The target was a cupin domain-containing protein from Actinomycetota.

Target sequence: MTAVVRGRLRNPADAPVRGERVDQVLRVGDLLVEQILSAAPDHPVEFVQDHDEWVVVLGGAAVLDVDGERLELGPGDWVLLPSGAPHRLLDNDPGTSWLAVHLPRSSRGRAEPASSPTTSGRAKPA

Starting nanobody (the binder), numbered sequentially along the chain: QVQLQESGGGLVQAGDSLRLSCAASGRTFSRSYMGWFRQAPGKEREFVAGIFSSGDITHYADFVKGRFTISRDNVKNTVYLQMNSLKPEDTAVYYCAAGEVRNGRVPLGELDYWGQGTQVTVSS

This is the structural model for those sequences.
Amino acid sequence: MTAVVRGRLRNPADAPVRGERVDQVLRVGDLLVEQILSAAPDHPVEFVQDHDEWVVVLGGAAVLDVDGERLELGPGDWVLLPSGAPHRLLDNDPGTSWLAVHLPRSSRGRAEPASSPTTSGRAKPA
Amino acid sequence: QVQLQESGGGLVQAGDSLRLSCAASGRTFSRSYMGWFRQAPGKEREFVAGIFSSGDITHYADFVKGRFTISRDNVKNTVYLQMNSLKPEDTAVYYCAAGEVRNGRVPLGELDYWGQGTQVTVSS
Repeated sequence: MTAVVRGRLRNPADAPVRGERVDQVLRVGDLLVEQILSAAPDHPVEFVQDHDEWVVVLGGAAVLDVDGERLELGPGDWVLLPSGAPHRLLDNDPGTSWLAVHLPRSSRGRAEPASSPTTSGRAKPA
Repeated sequence: QVQLQESGGGLVQAGDSLRLSCAASGRTFSRSYMGWFRQAPGKEREFVAGIFSSGDITHYADFVKGRFTISRDNVKNTVYLQMNSLKPEDTAVYYCAAGEVRNGRVPLGELDYWGQGTQVTVSS
């Protein structure tokens, strides 16, 4: 029997004055969970990635452009940043806190909001 | 160190095609993100197209609108930009650039290595 893996996210007050603070929270194989604390950007920053990233705003607010679509995100809002699609951070509140899940390329499947969980009809053992 | 050398530029007429090449020498080309950028006189350098090391993940600027195709040959350490249906607005110096991929992510404004550029001029 192994100990429960648990922890606590960093306090948003630790956000940097400039740029981003990125802390690795959890790694399960090639899947990586990070916390990001963002300062307000001086100018838009554009990135492209070779993998899918699921990201949610935990606190604060942000404006993203994902593959040409402008998105305004507040706490609880999430978006999937697809592999190969450019995304730009256009603006955010100082100290905006994010949780990001980087999906390994070998686990690529069709991304969709949650749907029917069982296709085989098997029940889980108790 | 990586050295990049572009070729294939020239003077053409609107509607023509050109193929640019970028030969890379030095370190691990096969693991780098490769991109094409352009700069017209008096304007800022702008992204045109990029390609990840696998060759199957590509990205294009909106103004490309399917007219340009990026590809790479990791055996020859060369990246290509096929430019079709050229317009006078495409006139610029075209630069090849390479960047390190960190955690699968590339900041498009901060690539590490740049070629000297090749002039493309499209007359109306």

All structures were computed, and every statement about binding rests on prediction rather than measurement.

## Candidate 1

Tyrosine in place of the binder's Phe52 gave a large predicted loss. The CDR2 phenylalanine had rested against target Val48, Gln49 and Asp50, whereas the mutant could not be placed reliably. This close-fitting site may have had no room for an added hydroxyl.

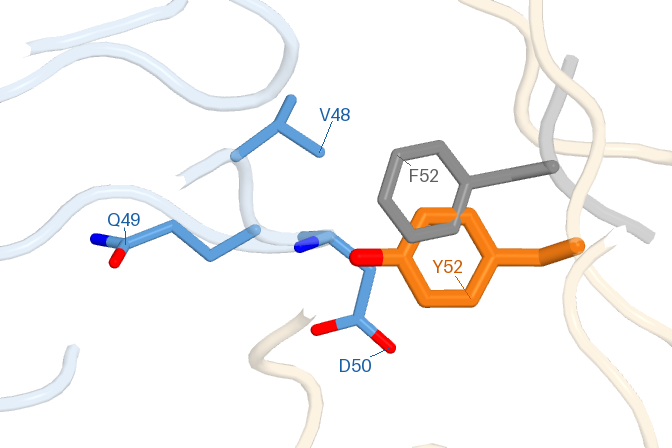
Tyrosine in place of Phe52 beside target Val48, Gln49 and Asp50, with the old side chain gray, the new one orange and target residues blue. These views use one predicted model apiece and draw its polar contacts as dashes; some don't hold up in repeat predictions, and the text doesn't count them.

## Candidate 2

With alanine in place of Ser54, leucine in place of Arg105 and aspartate in place of Leu108, the nanobody was expected to be a much weaker binder. No dependable complex emerged. Ser54 had only grazed target Arg105, but in CDR3 the binder's own Arg105 had lain against target Phe47 and Gln49, and Leu108 against target Glu46 and Val48. Aspartate near Glu46 could have been repelled, although no mutation was isolated.

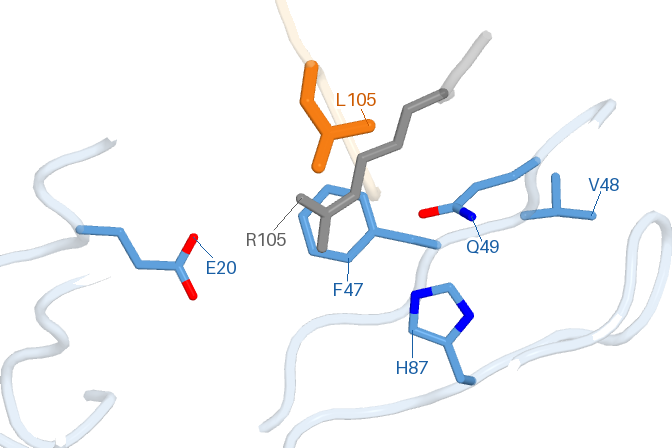
Leucine in place of binder Arg105, overlaid on the earlier pose near target Glu20, Phe47 and Gln49.

## Candidate 3

Phenylalanine in place of Tyr33 and glutamine in place of Val106 produced a large predicted loss, with no trustworthy binding mode. Both original residues had met target Val48, Tyr33 of CDR1 by packing and Val106 through a backbone hydrogen bond. Glutamine might have favored that extended backbone less than valine, but either mutation could have been responsible.

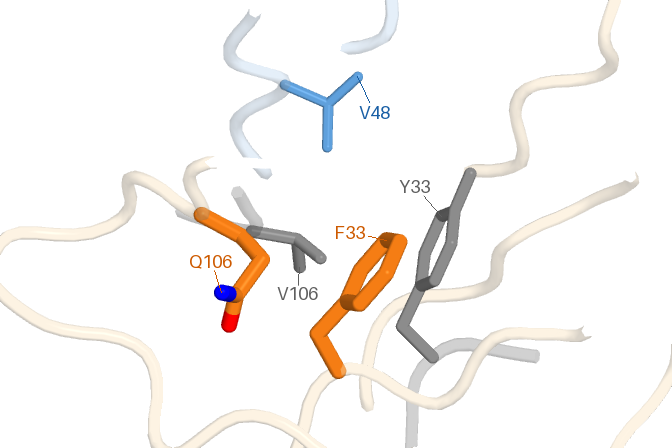
Phenylalanine in place of Tyr33 and glutamine in place of Val106, near target Val48.

## Candidate 4

Tyrosine in place of Phe52, now with phenylalanine in place of Leu108, again made for a much weaker expected binder. Its position on the target was uncertain. Leu108 had both packed and formed a backbone hydrogen bond at target Glu46, but since Tyr52 alone had been so damaging, the effect of Phe108 could not be judged.

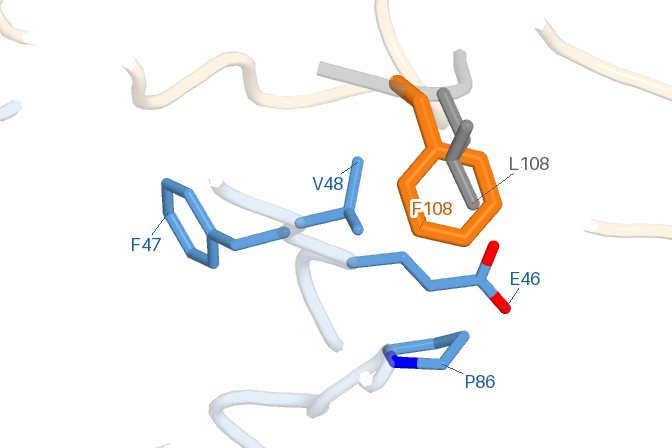
Phenylalanine in place of Leu108, near target Glu46, Val48 and Pro86.

## Candidate 5

Isoleucine in place of Pro107 brought a predicted gain. Proline had touched only target Phe47, while isoleucine also reached Val45, and the binder's His59 gained contact with target Val48. A branched hydrocarbon side chain probably covered this nonpolar stretch of strand more fully. This candidate became the working design.

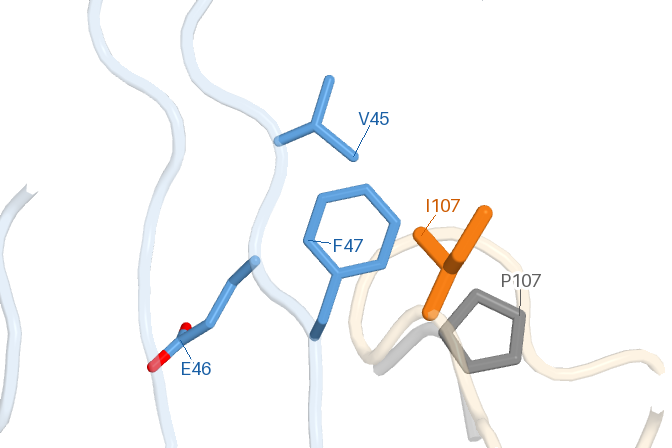
Isoleucine in place of Pro107, beside target Val45, Glu46 and Phe47.

## Candidate 6

Arginine in place of Ser54 left predicted binding essentially unchanged. The longer CDR2 side chain lay against target Arg105, which serine had scarcely reached, but this brought two positive charges together. Ile107 also lost contact with target Val45. Added packing may have been offset by these costs, and the mutation was not retained.

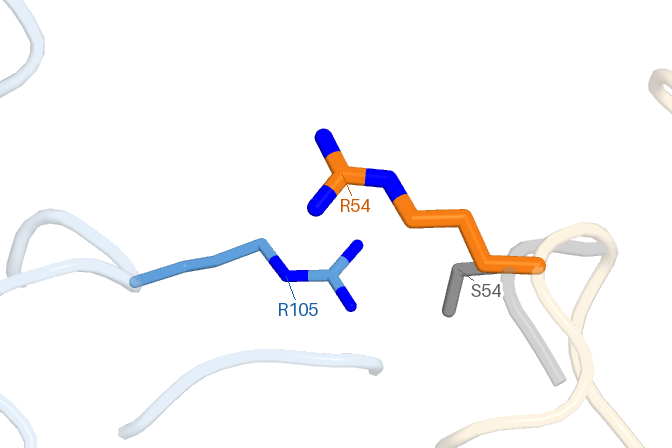
Arginine in place of Ser54, beside target Arg105.

## Candidate 7

The candidate with valine in place of Ile57 and glutamate in place of Gly104 was expected to be a stronger binder. Valine preserved the CDR2 contact with target Asp50. Glu104 gave up glycine's backbone hydrogen bond to Asp50 but settled against target Leu32 and His102. Binder Asn103 gained contact with target Val22, while Tyr33 drew back from target Val48. The wider CDR3 footprint was a plausible cause, though the mutations were not separated. Both entered the working design.

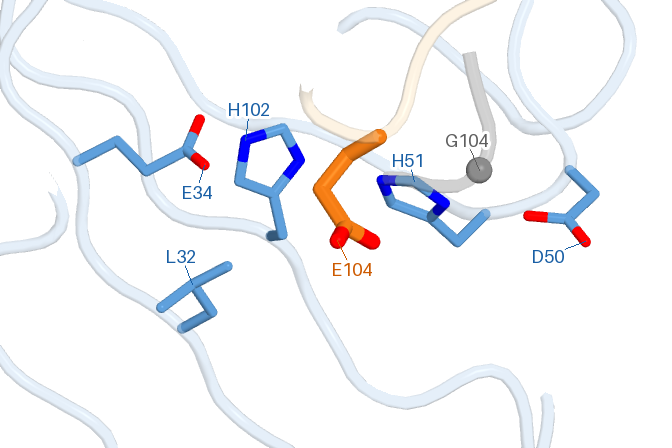
Glutamate in place of Gly104, near target Leu32, Asp50, His51 and His102.

## Candidate 8

Arginine in place of Tyr33 caused a large predicted loss and left the complex poorly defined. Tyrosine had by then been only marginally in touch with target Val48, so direct contacts did not explain the result. Its ring may have supported the neighboring binder loops, or a charge may have been unwelcome beside valine.

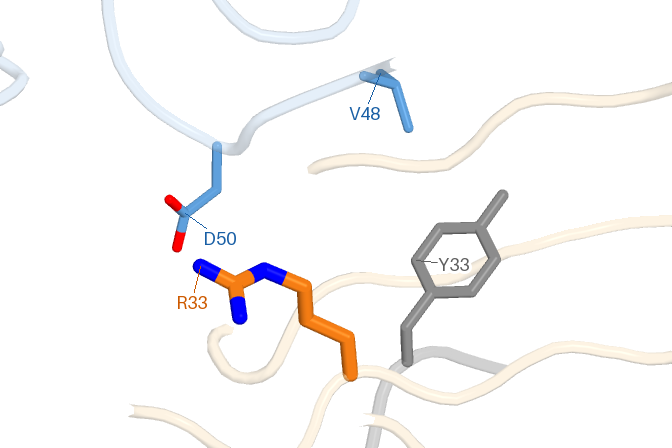
Arginine in place of Tyr33, near target Val48 and Asp50.

## Candidate 9

Arginine in place of Asn103, tryptophan in place of Val106 and leucine in place of Ile107 together gave a much weaker expected binder. No reliable arrangement was found. The original CDR3 residues had contacted target Val22, Val48 and the Val45–Phe47 stretch, respectively. Added bulk could have disturbed this fit, but individual effects were unresolved.

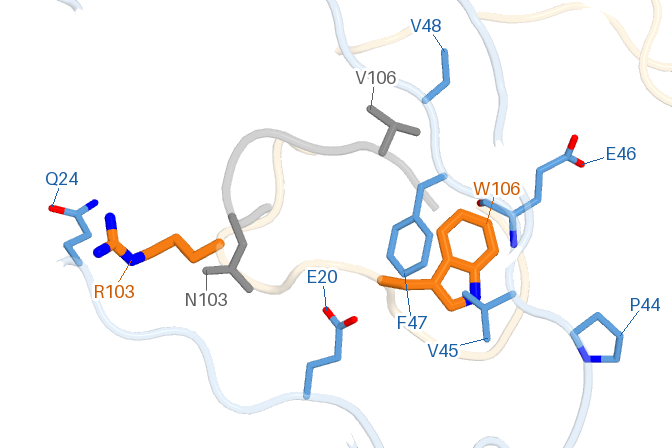
Arginine in place of Asn103 and tryptophan in place of Val106, overlaid on the earlier pose near target Glu20, Gln24, Phe47 and Val48.

## Candidate 10

For valine in place of Phe52, the predicted loss was large. Valine still reached target Asp50 but not Val48 or Gln49, and binder Val57 and His59 lost their contacts with Asp50 and Val48, respectively. Renewed Tyr33 packing and a salt bridge from binder Asp56 to target Arg108 did not compensate. Taken with the tyrosine result, this suggested a site closely matched to phenylalanine.

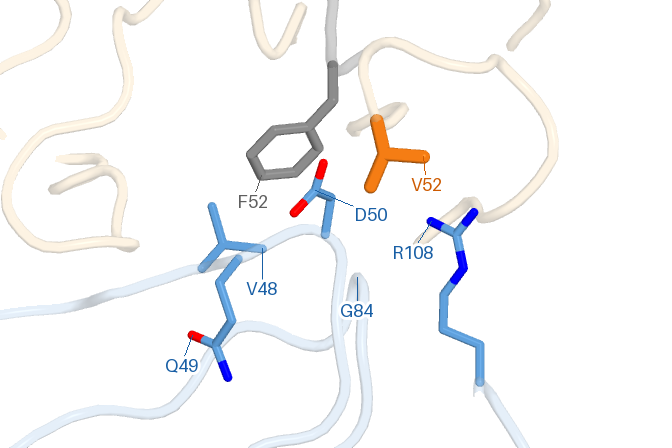
Valine in place of Phe52, near target Val48, Gln49 and Asp50.

## Candidate 11

Combining tyrosine in place of Glu104, isoleucine in place of Val106 and alanine in place of Ile107 led to a large predicted loss. Tyr104 kept target Leu32 and His102, added Glu34 and formed a hydrogen bond to Arg27. Ile106 preserved valine's contacts with target Val48, while Ala107 kept Phe47 but missed Val45. Reduced nonpolar coverage or removal of the glutamate charge could have outweighed the additions.

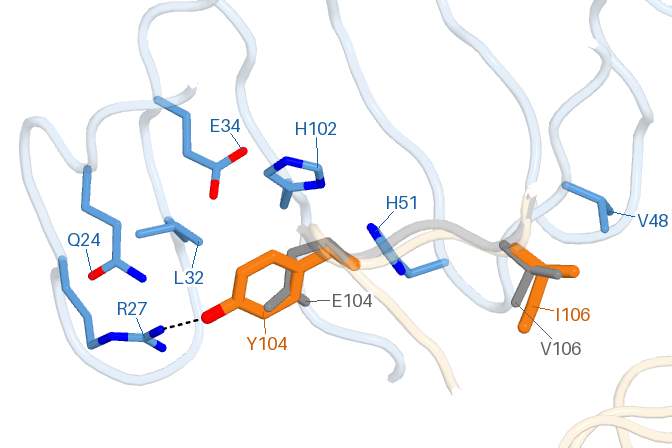
Tyrosine in place of Glu104 and isoleucine in place of Val106, near target Arg27, Leu32, Glu34, Val48 and His102.

## Candidate 12

With arginine in place of His59 and phenylalanine in place of Val106, a much weaker binder was expected. Arg59, in CDR2, left target Val48 for Gly84, Pro86 and a salt bridge with Asp67. Phe106 maintained the contacts with Val48, yet CDR3 lost its packing against target Val22 and Val45, and binder Arg105 lost a salt bridge to target Glu20. New charge pairs, including binder Arg31 with target Asp50, apparently could not offset the loosened CDR3.

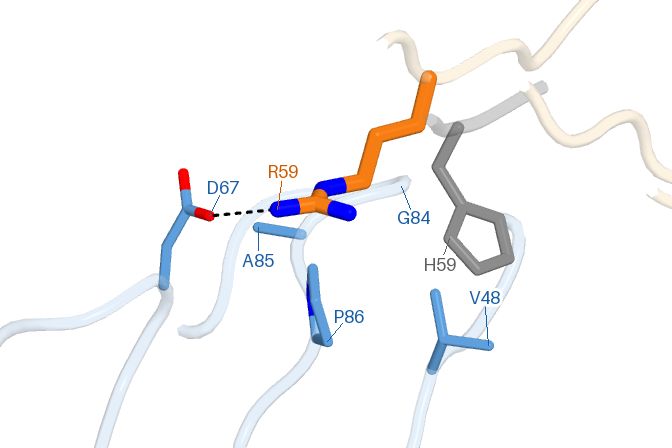
Arginine in place of His59, near target Val48, Asp67, Gly84 and Pro86.

## Candidate 13

A large predicted loss followed from tyrosine in place of His59 and aspartate in place of Asn103. Tyr59 formed a hydrogen bond to target Asp67 and lay along Gly84, Ala85 and Pro86, but no longer touched Val48. Asp103 nearly lost contact with target Val22, a nonpolar neighbor ill suited to a charge. Either mutation might have been costly, and again reaching Asp67 came without a net benefit.

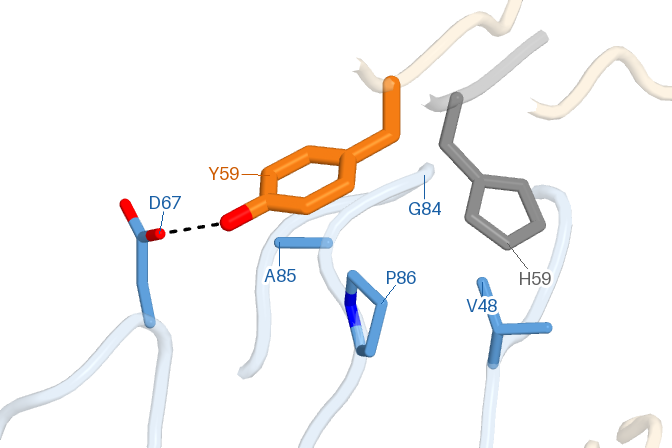
Tyrosine in place of His59, near target Val48, Asp67, Gly84, Ala85 and Pro86.

## Candidate 14

Isoleucine in place of Val106, on its own, made no appreciable difference to predicted binding. Both beta-branched residues packed against target Val48 and formed the same backbone hydrogen bond. The loss in candidate 11 therefore probably arose at position 104 or 107. The working design kept valine.

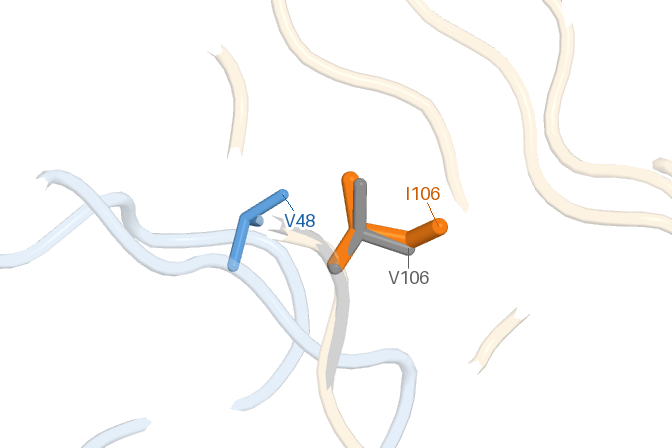
Isoleucine in place of Val106, beside target Val48.

## Candidate 15

Aspartate in place of Ser30, arginine in place of Ser54 and tyrosine in place of Gly55 yielded a predicted gain. Position 30 made no lasting target contact in either form. Arg54 exchanged serine's hydrogen bond to target Arg105 for a salt bridge with Asp50, while Tyr55 lay against that arginine, where glycine had offered nothing. Binder Arg31 also paired with target Asp50, and His59 added target Gly84. Arg54 had been neutral in an earlier background, so its opposite-charge partner here may have mattered, but no single mutation could be credited. All three joined the working design.

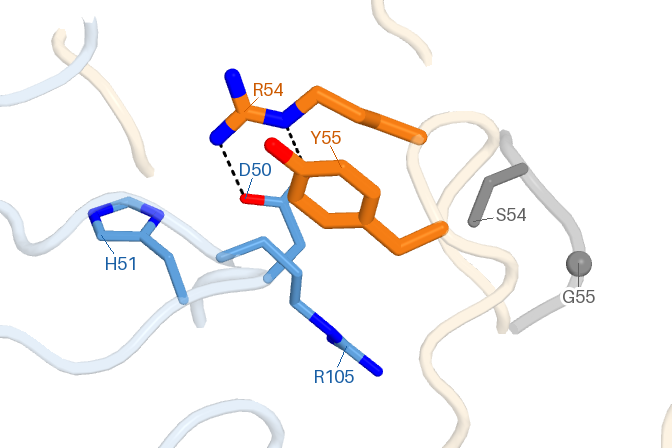
Arginine in place of Ser54 and tyrosine in place of Gly55, near target Asp50, His51 and Arg105.

## Candidate 16

With serine in place of Phe29, the nanobody was expected to bind about as well as the working design. Neither residue at this CDR1 position engaged the target consistently, which probably explained the indifference. The mutation was not adopted.

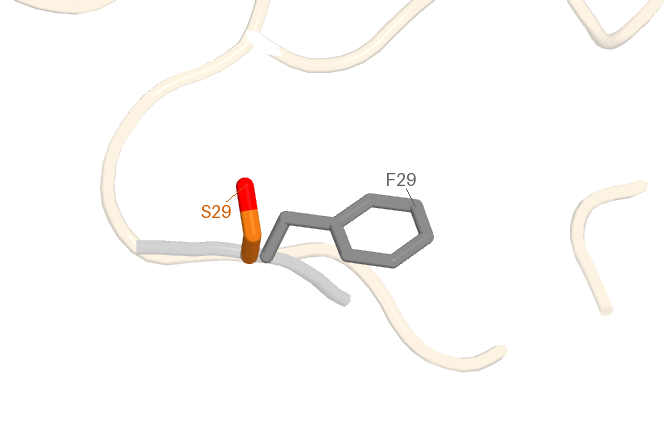
Serine in place of Phe29, with no target residue close enough to be drawn.

## Candidate 17

Alanine in place of Gly99 gave neither a clear predicted gain nor a loss. This CDR3 position had no persistent target contact before or after. Binder Val106 lost its packing against target Val48 without evident cost, and the working design kept glycine.

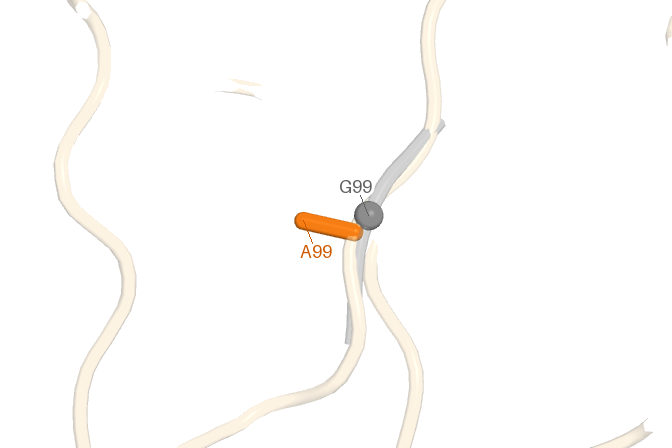
Alanine in place of Gly99, with no target residue close enough to be drawn.

## Resulting design and target preferences

Candidate 15 was the best overall, with a confidently modelled interface and a large predicted gain over the start. It carried Asp30, Arg54, Tyr55, Val57, Glu104 and Ile107.

Final sequence: QVQLQESGGGLVQAGDSLRLSCAASGRTFDRSYMGWFRQAPGKEREFVAGIFSRYDVTHYADFVKGRFTISRDNVKNTVYLQMNSLKPEDTAVYYCAAGEVRNERVILGELDYWGQGTQVTVSS

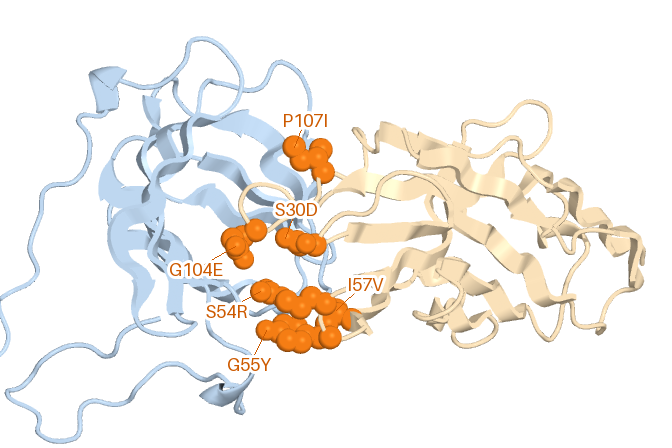
The whole final complex, with the target pale blue, the binder pale orange and side chains that differ from the start as orange spheres.

The predictions favored a binder built around the target segment from Val45 to Asp50. Binder positions 106 and 108 formed backbone hydrogen bonds with Val48 and Glu46, with valine or isoleucine suiting 106 and leucine retained at 108. Isoleucine at 107 covered Val45 and Phe47, and phenylalanine at 52 spanned Val48 to Asp50.

Around this core, the favored design set binder Arg31 and Arg54 against target Asp50, binder Arg105 against target Glu20, and binder Tyr55 against target Arg105. Binder Asn103 met target Val22, Glu104 met target Leu32, His51 and His102, and His59 stayed beside target Val48. These contacts were not shown to help individually.

The predictions argued against tyrosine or valine at binder position 52 and arginine at 33. Less certainly, because other mutations accompanied them, they disfavored large aromatics at 106, alanine at 107, aspartate at 108, and longer side chains at 59 that left target Val48 for Asp67.